The target is a THUMP domain-containing protein from Fervidicoccus fontis: MNLILITTKINSENELINEVLSFFILKNVKFEERKAVYGGVVLFFTDSPYFAYNLLISSVLSYPMKIYPLLSSDELLKVLKKSEISVKYVNCEVRGVKKDLCKELEEKIKKEIKFDRKSDIVLHIQGIKDYYGYSVLKRNCENYSKLLENEELRKSCFSFMREKILKI

The starting design is an 80-residue helical minibinder: DDFVERVMEVYRERGDLSFLKSLLRHLEAYGAELERDGADPERIERFKRAYQPFRDVVEGGDSEEDIEAALRPVAEAMRQ

Co-folded model of the target and the binder:
Amino acid sequence: MNLILITTKINSENELINEVLSFFILKNVKFEERKAVYGGVVLFFTDSPYFAYNLLISSVLSYPMKIYPLLSSDELLKVLKKSEISVKYVNCEVRGVKKDLCKELEEKIKKEIKFDRKSDIVLHIQGIKDYYGYSVLKRNCENYSKLLENEELRKSCFSFMREKILKI
Amino acid sequence: DDFVERVMEVYRERGDLSFLKSLLRHLEAYGAELERDGADPERIERFKRAYQPFRDVVEGGDSEEDIEAALRPVAEAMRQ
């Protein structure tokens, strides 16, 4: 399942939805809106999560706090193999579920990936309830607030995604 | 066409003027981006003129028909 998970302040979910939907329409991003709004978490279903991520981080937006482009495990593993990406560590946060789920998901994916302590790539497992997925990002690239404050970080996040993941 | 149709579909579903206000802010931000990137001043002015009717109907709280009509110049400008 391919989606973007975006976090915002509690009670600002509708403002985030309005901002992102109008932005996606303006940028001609195809999406099927599906909301699992839960304590500041909004999901946007799209076939092109990494492309949409790069558009979002290239723009000044008011409501996103963190942005996660998410793929299924199978699709993410294909990306990792094609681009020969090694991962520094795995970070799992799936909301509204038992703690054991993250441990289980981490153990499964760790068997399939290459680790390198010198890498600056983090594998994120993110979601809410039954809606979760996998992402590889350079460290801190999920933190939209930091990207707004640090142009060099933002360019690095954008270039990694464009060159290594999207290969354009 | 597809842009106008998509905007009106979401607006009808949400029933929320703030969605249209968000779209307007994105158009204004795009115009500012063109200025920052050194685009032709006449192109920038044409783009700003293209979304002015949309700004007017959003700020005036006009009918769906007026909103839809105001989006057509925006859609045309986006193709350029």
């Amino acid at each position: 399942m391919n989606l973007i998970l975006i976090t915002t302040k509690i009670n600002s979910e509708n403002e985030l939805i309005n901002e992102v939907l109008s932005f996606f329409i303006l940028k001609n991003v195809k999406f099927e809106e599906r909301k699992a709004v839960y304590g500041g978490v909004v999901l946007f279903f799209t076939d092109s999560p990494y492309f949409a991520y790069n558009l979002l981080i290239s723009s000044v937006l008011s409501y996103p706090m963190k942005i996660y482009p998410l793929l299924s495990s199978d699709e993410l593993l294909k990306v990792l193999k094609k681009s020969e990406i090694s991962v520094k560590y795995v970070n799992c946060e799936v909301r509204g579920v038992k703690k054991d789920l993250c441990k289980e998901l981490e153990e499964k994916i760790k068997k399939e990936i290459k680790f390198d302590r010198k890498s600056d790539i983090v594998l994120h497992i993110q979601g809410i309830k039954d809606y979760y997925g996998y992402s590889v990002l350079k460290r801190n690239c999920e933190n939209y607030s930091k990207l707004l404050e640090n142009e060099e970080l933002r360019k690095s996040c954008f270039s990694f995604m464009r060159e290594k993941i999207l290969k354009i | 066409d597809d842009f106008v149709e998509r905007v009106m579909e979401v607006y009808r579903e949400r029933g929320d003027l703030s969605f249209l206000k968000s779209l307007l802010r994105h158009l204004e931000a795009y115009g500012a981006e063109l200025e920052r990137d050194g685009a032709d001043p006449e192109r920038i002015e044409r783009f700003k003129r293209a979304y002015q009717p949309f700004r007017d109907v959003v700020e005036g709280g006009d009918s769906e028909e007026d909103i839809e009509a105001a989006l057509r110049p925006v859609a045309e400008a986006m193709r350029q």

The site centres on a target helix, with polar Asn18, Glu19 and Ser22 beside hydrophobic Leu21, Phe23, Ile25 and Leu26. Nearby loops include Asn28 to Phe31 and Ser59 to Ser62. The binder faces it mainly with its first two helices. All structures and outcomes here are computed, and no binding was measured.

## Trial 1

Q: Can I order D2R/F19M/L23Q/Y30L without worrying about losing binding?

A: No, predicted binding drops sharply. Binder Phe19 rests against target Asn18, Leu21, Ser22 and Ile25, whereas Met19 only grazes Asn18. Binder Gln23 scarcely reaches target Ser22, Arg2 forfeits the salt bridge to target Lys30, and the pose shifts. Binder Leu30 gains target Leu26, apparently too little compensation.

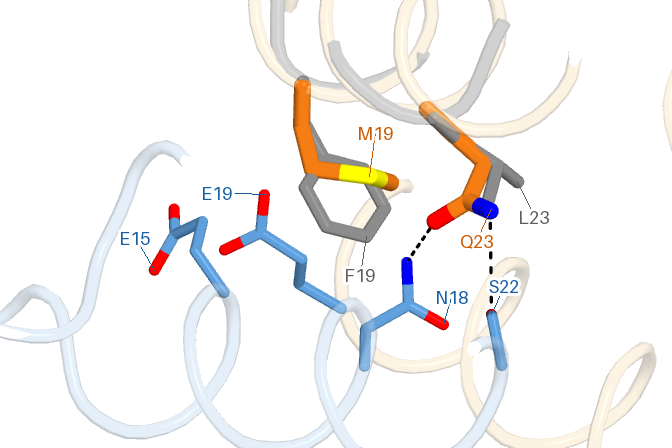
F19M/L23Q near target Asn18 and Ser22, with the old binder laid onto the new pose (old side chains gray, new orange, target blue). Throughout, dashed lines are the polar contacts of just the one model drawn; some don't hold up in repeat predictions, and the text doesn't count them.

## Trial 2

Q: Does V10P/S22N/L23E/Y30D compromise binding relative to the current lead?

A: Yes, severely, the prediction says. No reliable pose emerges, so we can only infer why. Proline may disrupt the first helix where binder Val10 meets target Ile25, and Glu23 puts a charge where leucine lay against target Ser22.

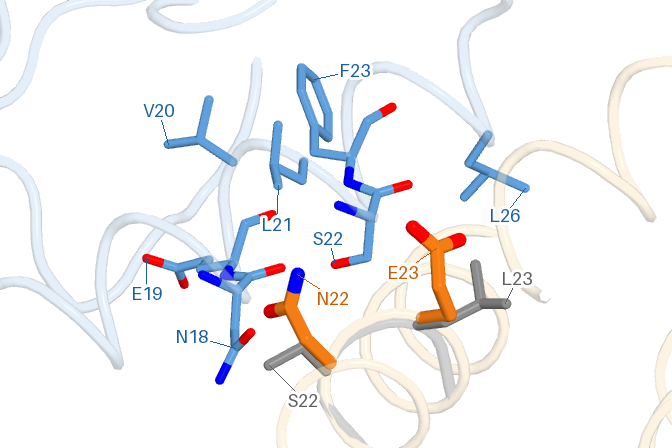
S22N/L23E laid onto the earlier pose, near target Asn18, Glu19 and Ser22.

## Trial 3

Q: Suppose V7A/R14K were introduced. What would happen to binding?

A: It is predicted to weaken. Binder Lys14 keeps arginine's hydrogen bond to target Asn18 but loses its packing on Ile17. Position 7 only brushes target Ile25 either way, yet binder Val10 loses its hold on that residue. Preserving a charge need not preserve the packing around it.

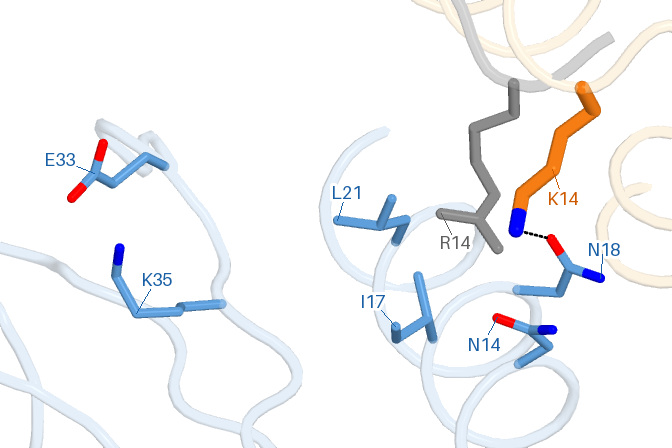
R14K beside target Ile17 and Asn18.

## Trial 4

Q: Would H26Y/M78I leave the binder holding the target any differently?

A: Yes, more weakly in the model. Binder His26 hydrogen-bonds to target Ser22 and the backbone of Glu19 and Phe23. Tyr26 gives up those bonds for broader packing that reaches target Leu61, while Ile78 still meets target Leu26. The lost bonds may matter, as may the first helix loosening from target Ile17 and Ile25.

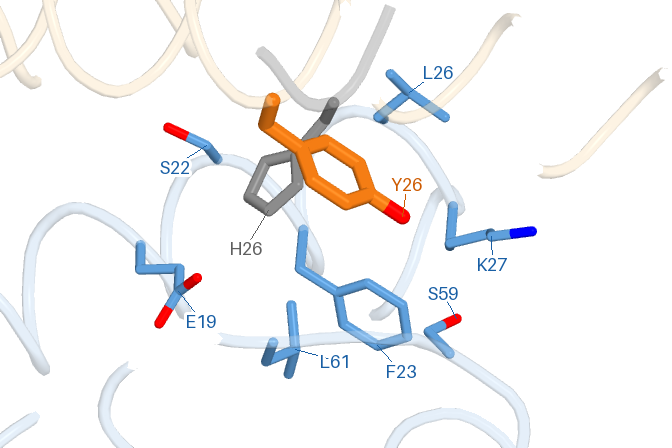
H26Y among target Ser22, Phe23, Leu26 and Leu61.

## Trial 5

Q: I'm curious: does R6Q/F19K leave the target bound more firmly?

A: No, far less firmly, by prediction. Binder Arg6 lies on target Ile25 and hydrogen-bonds to Asn28 and the Val29 backbone. The variant adopts a different pose, with Gln6 at target Ser59 and Lys19 at target Asn28. A charged amine is probably a poor replacement for a ring on a largely hydrophobic patch.

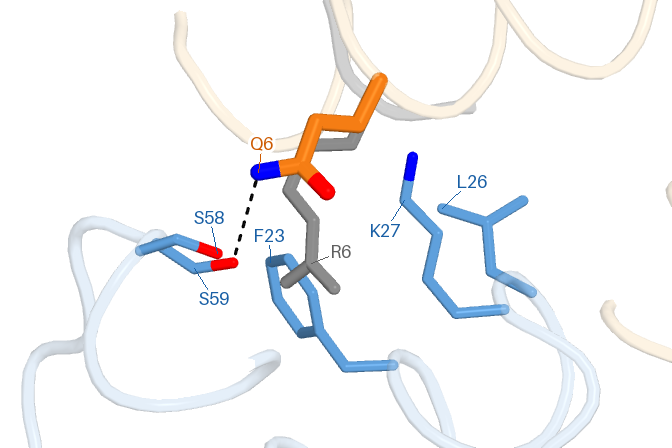
R6Q near target Phe23, Lys27 and Ser59, with the old binder laid onto the new pose.

## Trial 6

Q: Can I order V10F/R14H/S22D/L23S without risking binding?

A: No, expect a large loss. Binder Phe10 meets target Leu21 instead of Ile25, His14 makes no lasting contact, and little Ser23 hardly reaches target Ser22. Binder Asp22 hydrogen-bonds to the target Glu19 backbone, but sets one acid beside another, which may offset that gain.

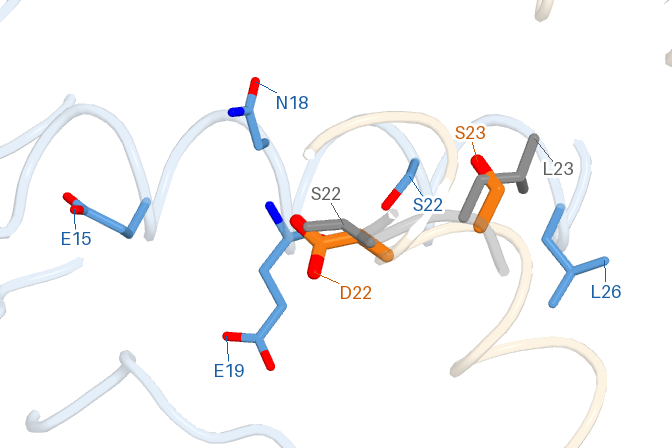
S22D/L23S facing target Glu19 and Ser22.

## Trial 7

Q: Does S18G/S22A compromise binding relative to the current lead?

A: No, it is a predicted improvement. Binder Gly18 still skims target Asn18 and Ala22 still packs against it, so the contacts don't explain the gain. Perhaps shedding hydroxyls eases a close fit, or alanine steadies the helix. Both substitutions enter the current lead.

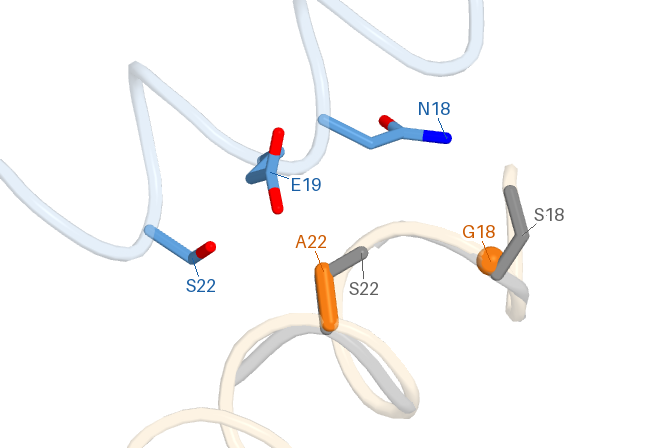
S18G/S22A beside target Asn18, Glu19 and Ser22.

## Trial 8

Q: Suppose we introduce R6K/A22Y/H26M/M78D. What happens to binding?

A: It is expected to weaken greatly. Binder Tyr22 reaches target Tyr63, but Lys6 and Met26 lose their predecessors' hydrogen bonds. Binder Asp78 and Phe3 also let go of target Leu26, a nonpolar side chain that offers an acid nothing.

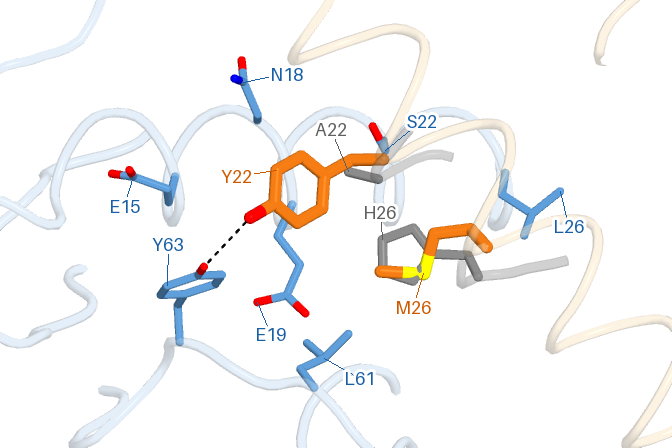
A22Y/H26M near target Asn18, Glu19, Leu61 and Tyr63.

## Trial 9

Q: Would E13Q/R14D/G18L/M78F make any difference to binding?

A: Yes, modelled binding is much weaker. The charges look better matched: binder Gln13 hydrogen-bonds to target Glu33, and Asp14 pairs with target Lys35. But arginine's contacts with target Asn14, Ile17 and Asn18 vanish, and the bulkier binder Leu18 and Phe78 find no new partners. Relieving repulsion apparently isn't enough.

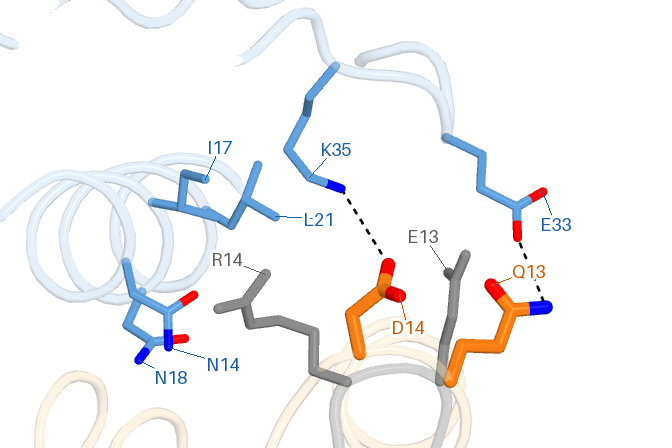
E13Q/R14D near target Asn18, Glu33 and Lys35.

## Trial 10

Q: I'd appreciate your insight: does E13N/R14S/A22N/H26N give a firmer grip?

A: No, the computed grip is far looser. Binder Asn13 bonds to target Glu33, and Asn26 keeps the bonds to target Ser22 and the Glu19 backbone. However, short binder Ser14 loses touch with the target, and Asn22 presses on target Glu19 as well as Asn18. Either could be costly.

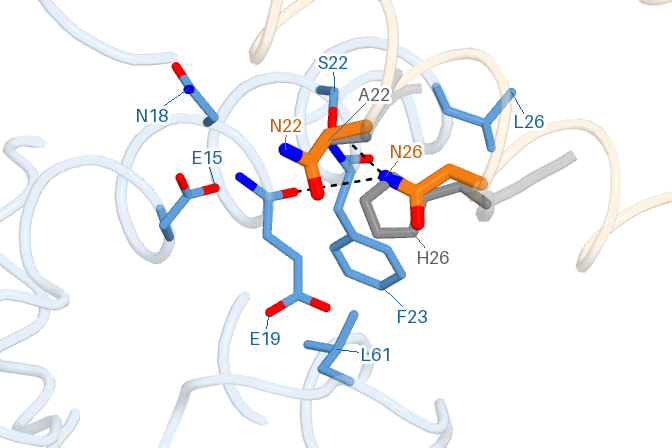
A22N/H26N against target Asn18, Glu19, Ser22 and Phe23.

## Trial 11

Q: Can I safely order R6Y/D16E/G18E/A22E?

A: No, predicted binding falls steeply, and no trustworthy pose is found. The added glutamates may crowd target Asn18 and repel Glu19, while binder Tyr6 is unlikely to reproduce arginine's bonds to the target loop.

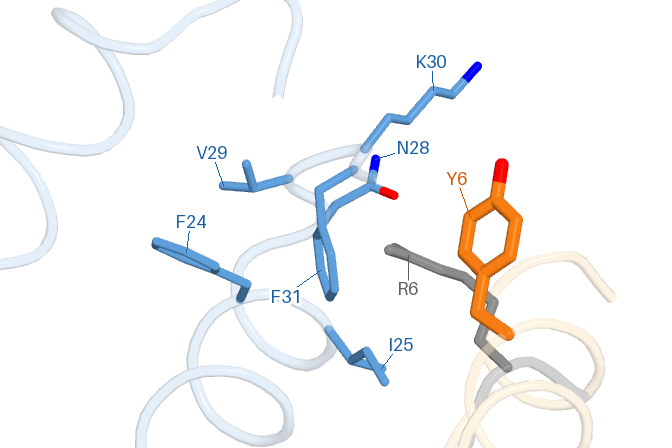
R6Y near target Ile25, Asn28 and Val29.

## Trial 12

Q: Does R14L/H26N compromise binding?

A: No, it roughly matches the current lead in the model. Binder Leu14 loses arginine's hydrogen bonds but still packs on target Ile17. Binder Asn26 again bonds to target Ser22 and the Glu19 backbone, so it probably wasn't the main problem in trial 10. The current lead stays unchanged.

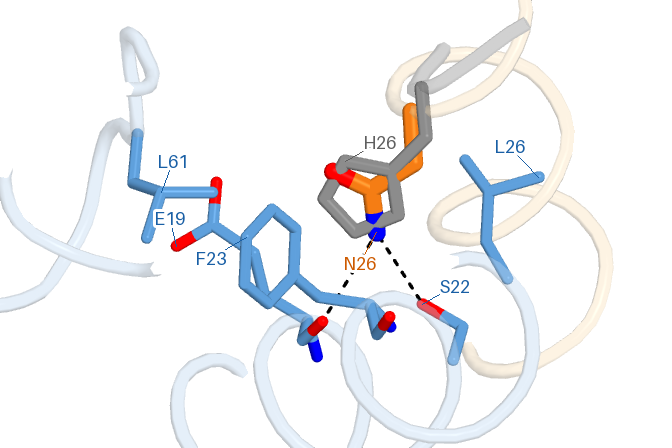
H26N beside target Glu19, Ser22 and Phe23.

## Trial 13

Q: Suppose R6V/D16A were introduced. How would binding respond?

A: A large drop is predicted. Binder Val6 still touches target Ile25 but cannot hydrogen-bond to the loop beyond it. Binder Ala16 loses aspartate's bonds to target Asn14 and Asn18. Nonpolar contact alone seems insufficient at these edges of the site.

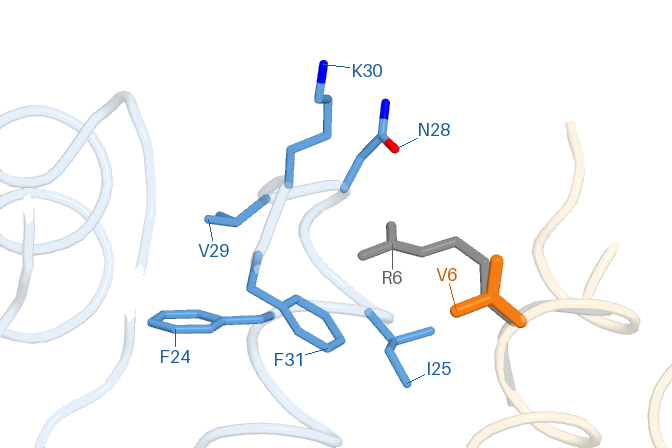
R6V beside target Ile25, Asn28 and Val29.

## Trial 14

Q: Would D1S/H26N/A29R/Y30H bind any differently from the current lead?

A: Yes, more strongly, by prediction. Where binder Ala29 made no lasting contact, Arg29 forms a salt bridge with target Glu19, packs on Val60 and Leu61, and hydrogen-bonds to Ser62 and the Val60 backbone. Binder His30 bonds to target Lys27, Asn26 keeps most of histidine's bonds, and Ser1 stays clear.

The unchanged binder Glu33 now engages target Lys27 and Ser59, and binder Arg36 reaches the target Ser58 backbone. This wider footprint plausibly explains the gain, though no substitution is isolated. All four enter the current lead.

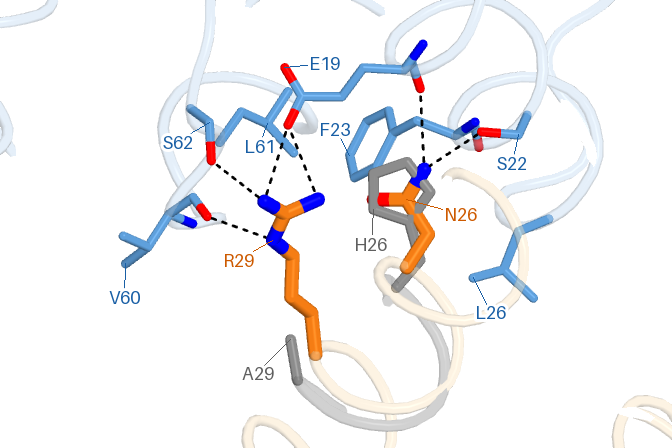
H26N/A29R among target Glu19, Ser22, Val60, Leu61 and Ser62.

## Trial 15

Q: I'm curious whether R14Q/E33R holds the target more firmly.

A: No, less firmly in the model. Binder Gln14 keeps the bonds to target Asn14 and Asn18 but leaves Ile17. Binder Arg33 reaches the target Ser58 backbone, yet loses Ser59 and replaces the salt bridge to Lys27 with like charges side by side, a likely penalty.

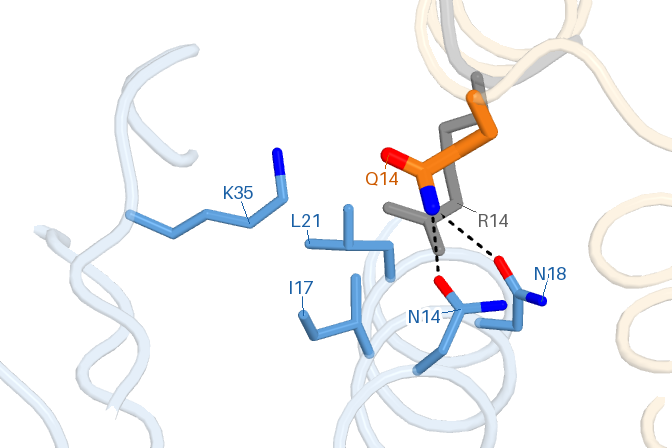
R14Q near target Asn14, Ile17 and Asn18.

## What this target wants

The best design is that of trial 14, which carries D1S/S18G/S22A/H26N/A29R/Y30H and is predicted to bind far better than the start: SDFVERVMEVYRERGDLGFLKALLRNLERHGAELERDGADPERIERFKRAYQPFRDVVEGGDSEEDIEAALRPVAEAMRQ

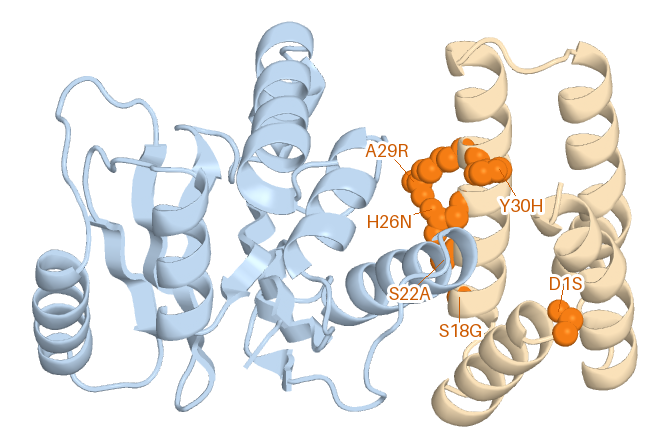
The final complex, with the target pale blue, the binder pale orange and the changed side chains as orange spheres.

Since substitutions came in groups, the preferences at single positions are inferences. The predictions favor a hydrophobic centre, with binder Phe3, Val10, Phe19, Leu23, Leu27 and Met78 covering target Leu21, Ser22, Ile25 and Leu26. Facing target Asn18, they favor small residues at binder positions 18 and 22.

Around that centre, they favor polar side chains that reach specific partners. Binder Arg6 bonds to the target Val29 backbone, and Asp16 to target Asn14 and Asn18. Position 14 does best when it packs on target Ile17, as arginine and leucine do. Position 26 suits asparagine or histidine, bonding to target Ser22 and the Glu19 backbone. Binder Arg29, His30 and Glu33 extend the interface to target Glu19, Lys27 and the Ser59 to Ser62 loop.

The predictions argue against proline in the first helix, charges in the hydrophobic centre, bulk or acid at position 22, a positive charge facing target Lys27, and giving up binder Arg6 or Phe19.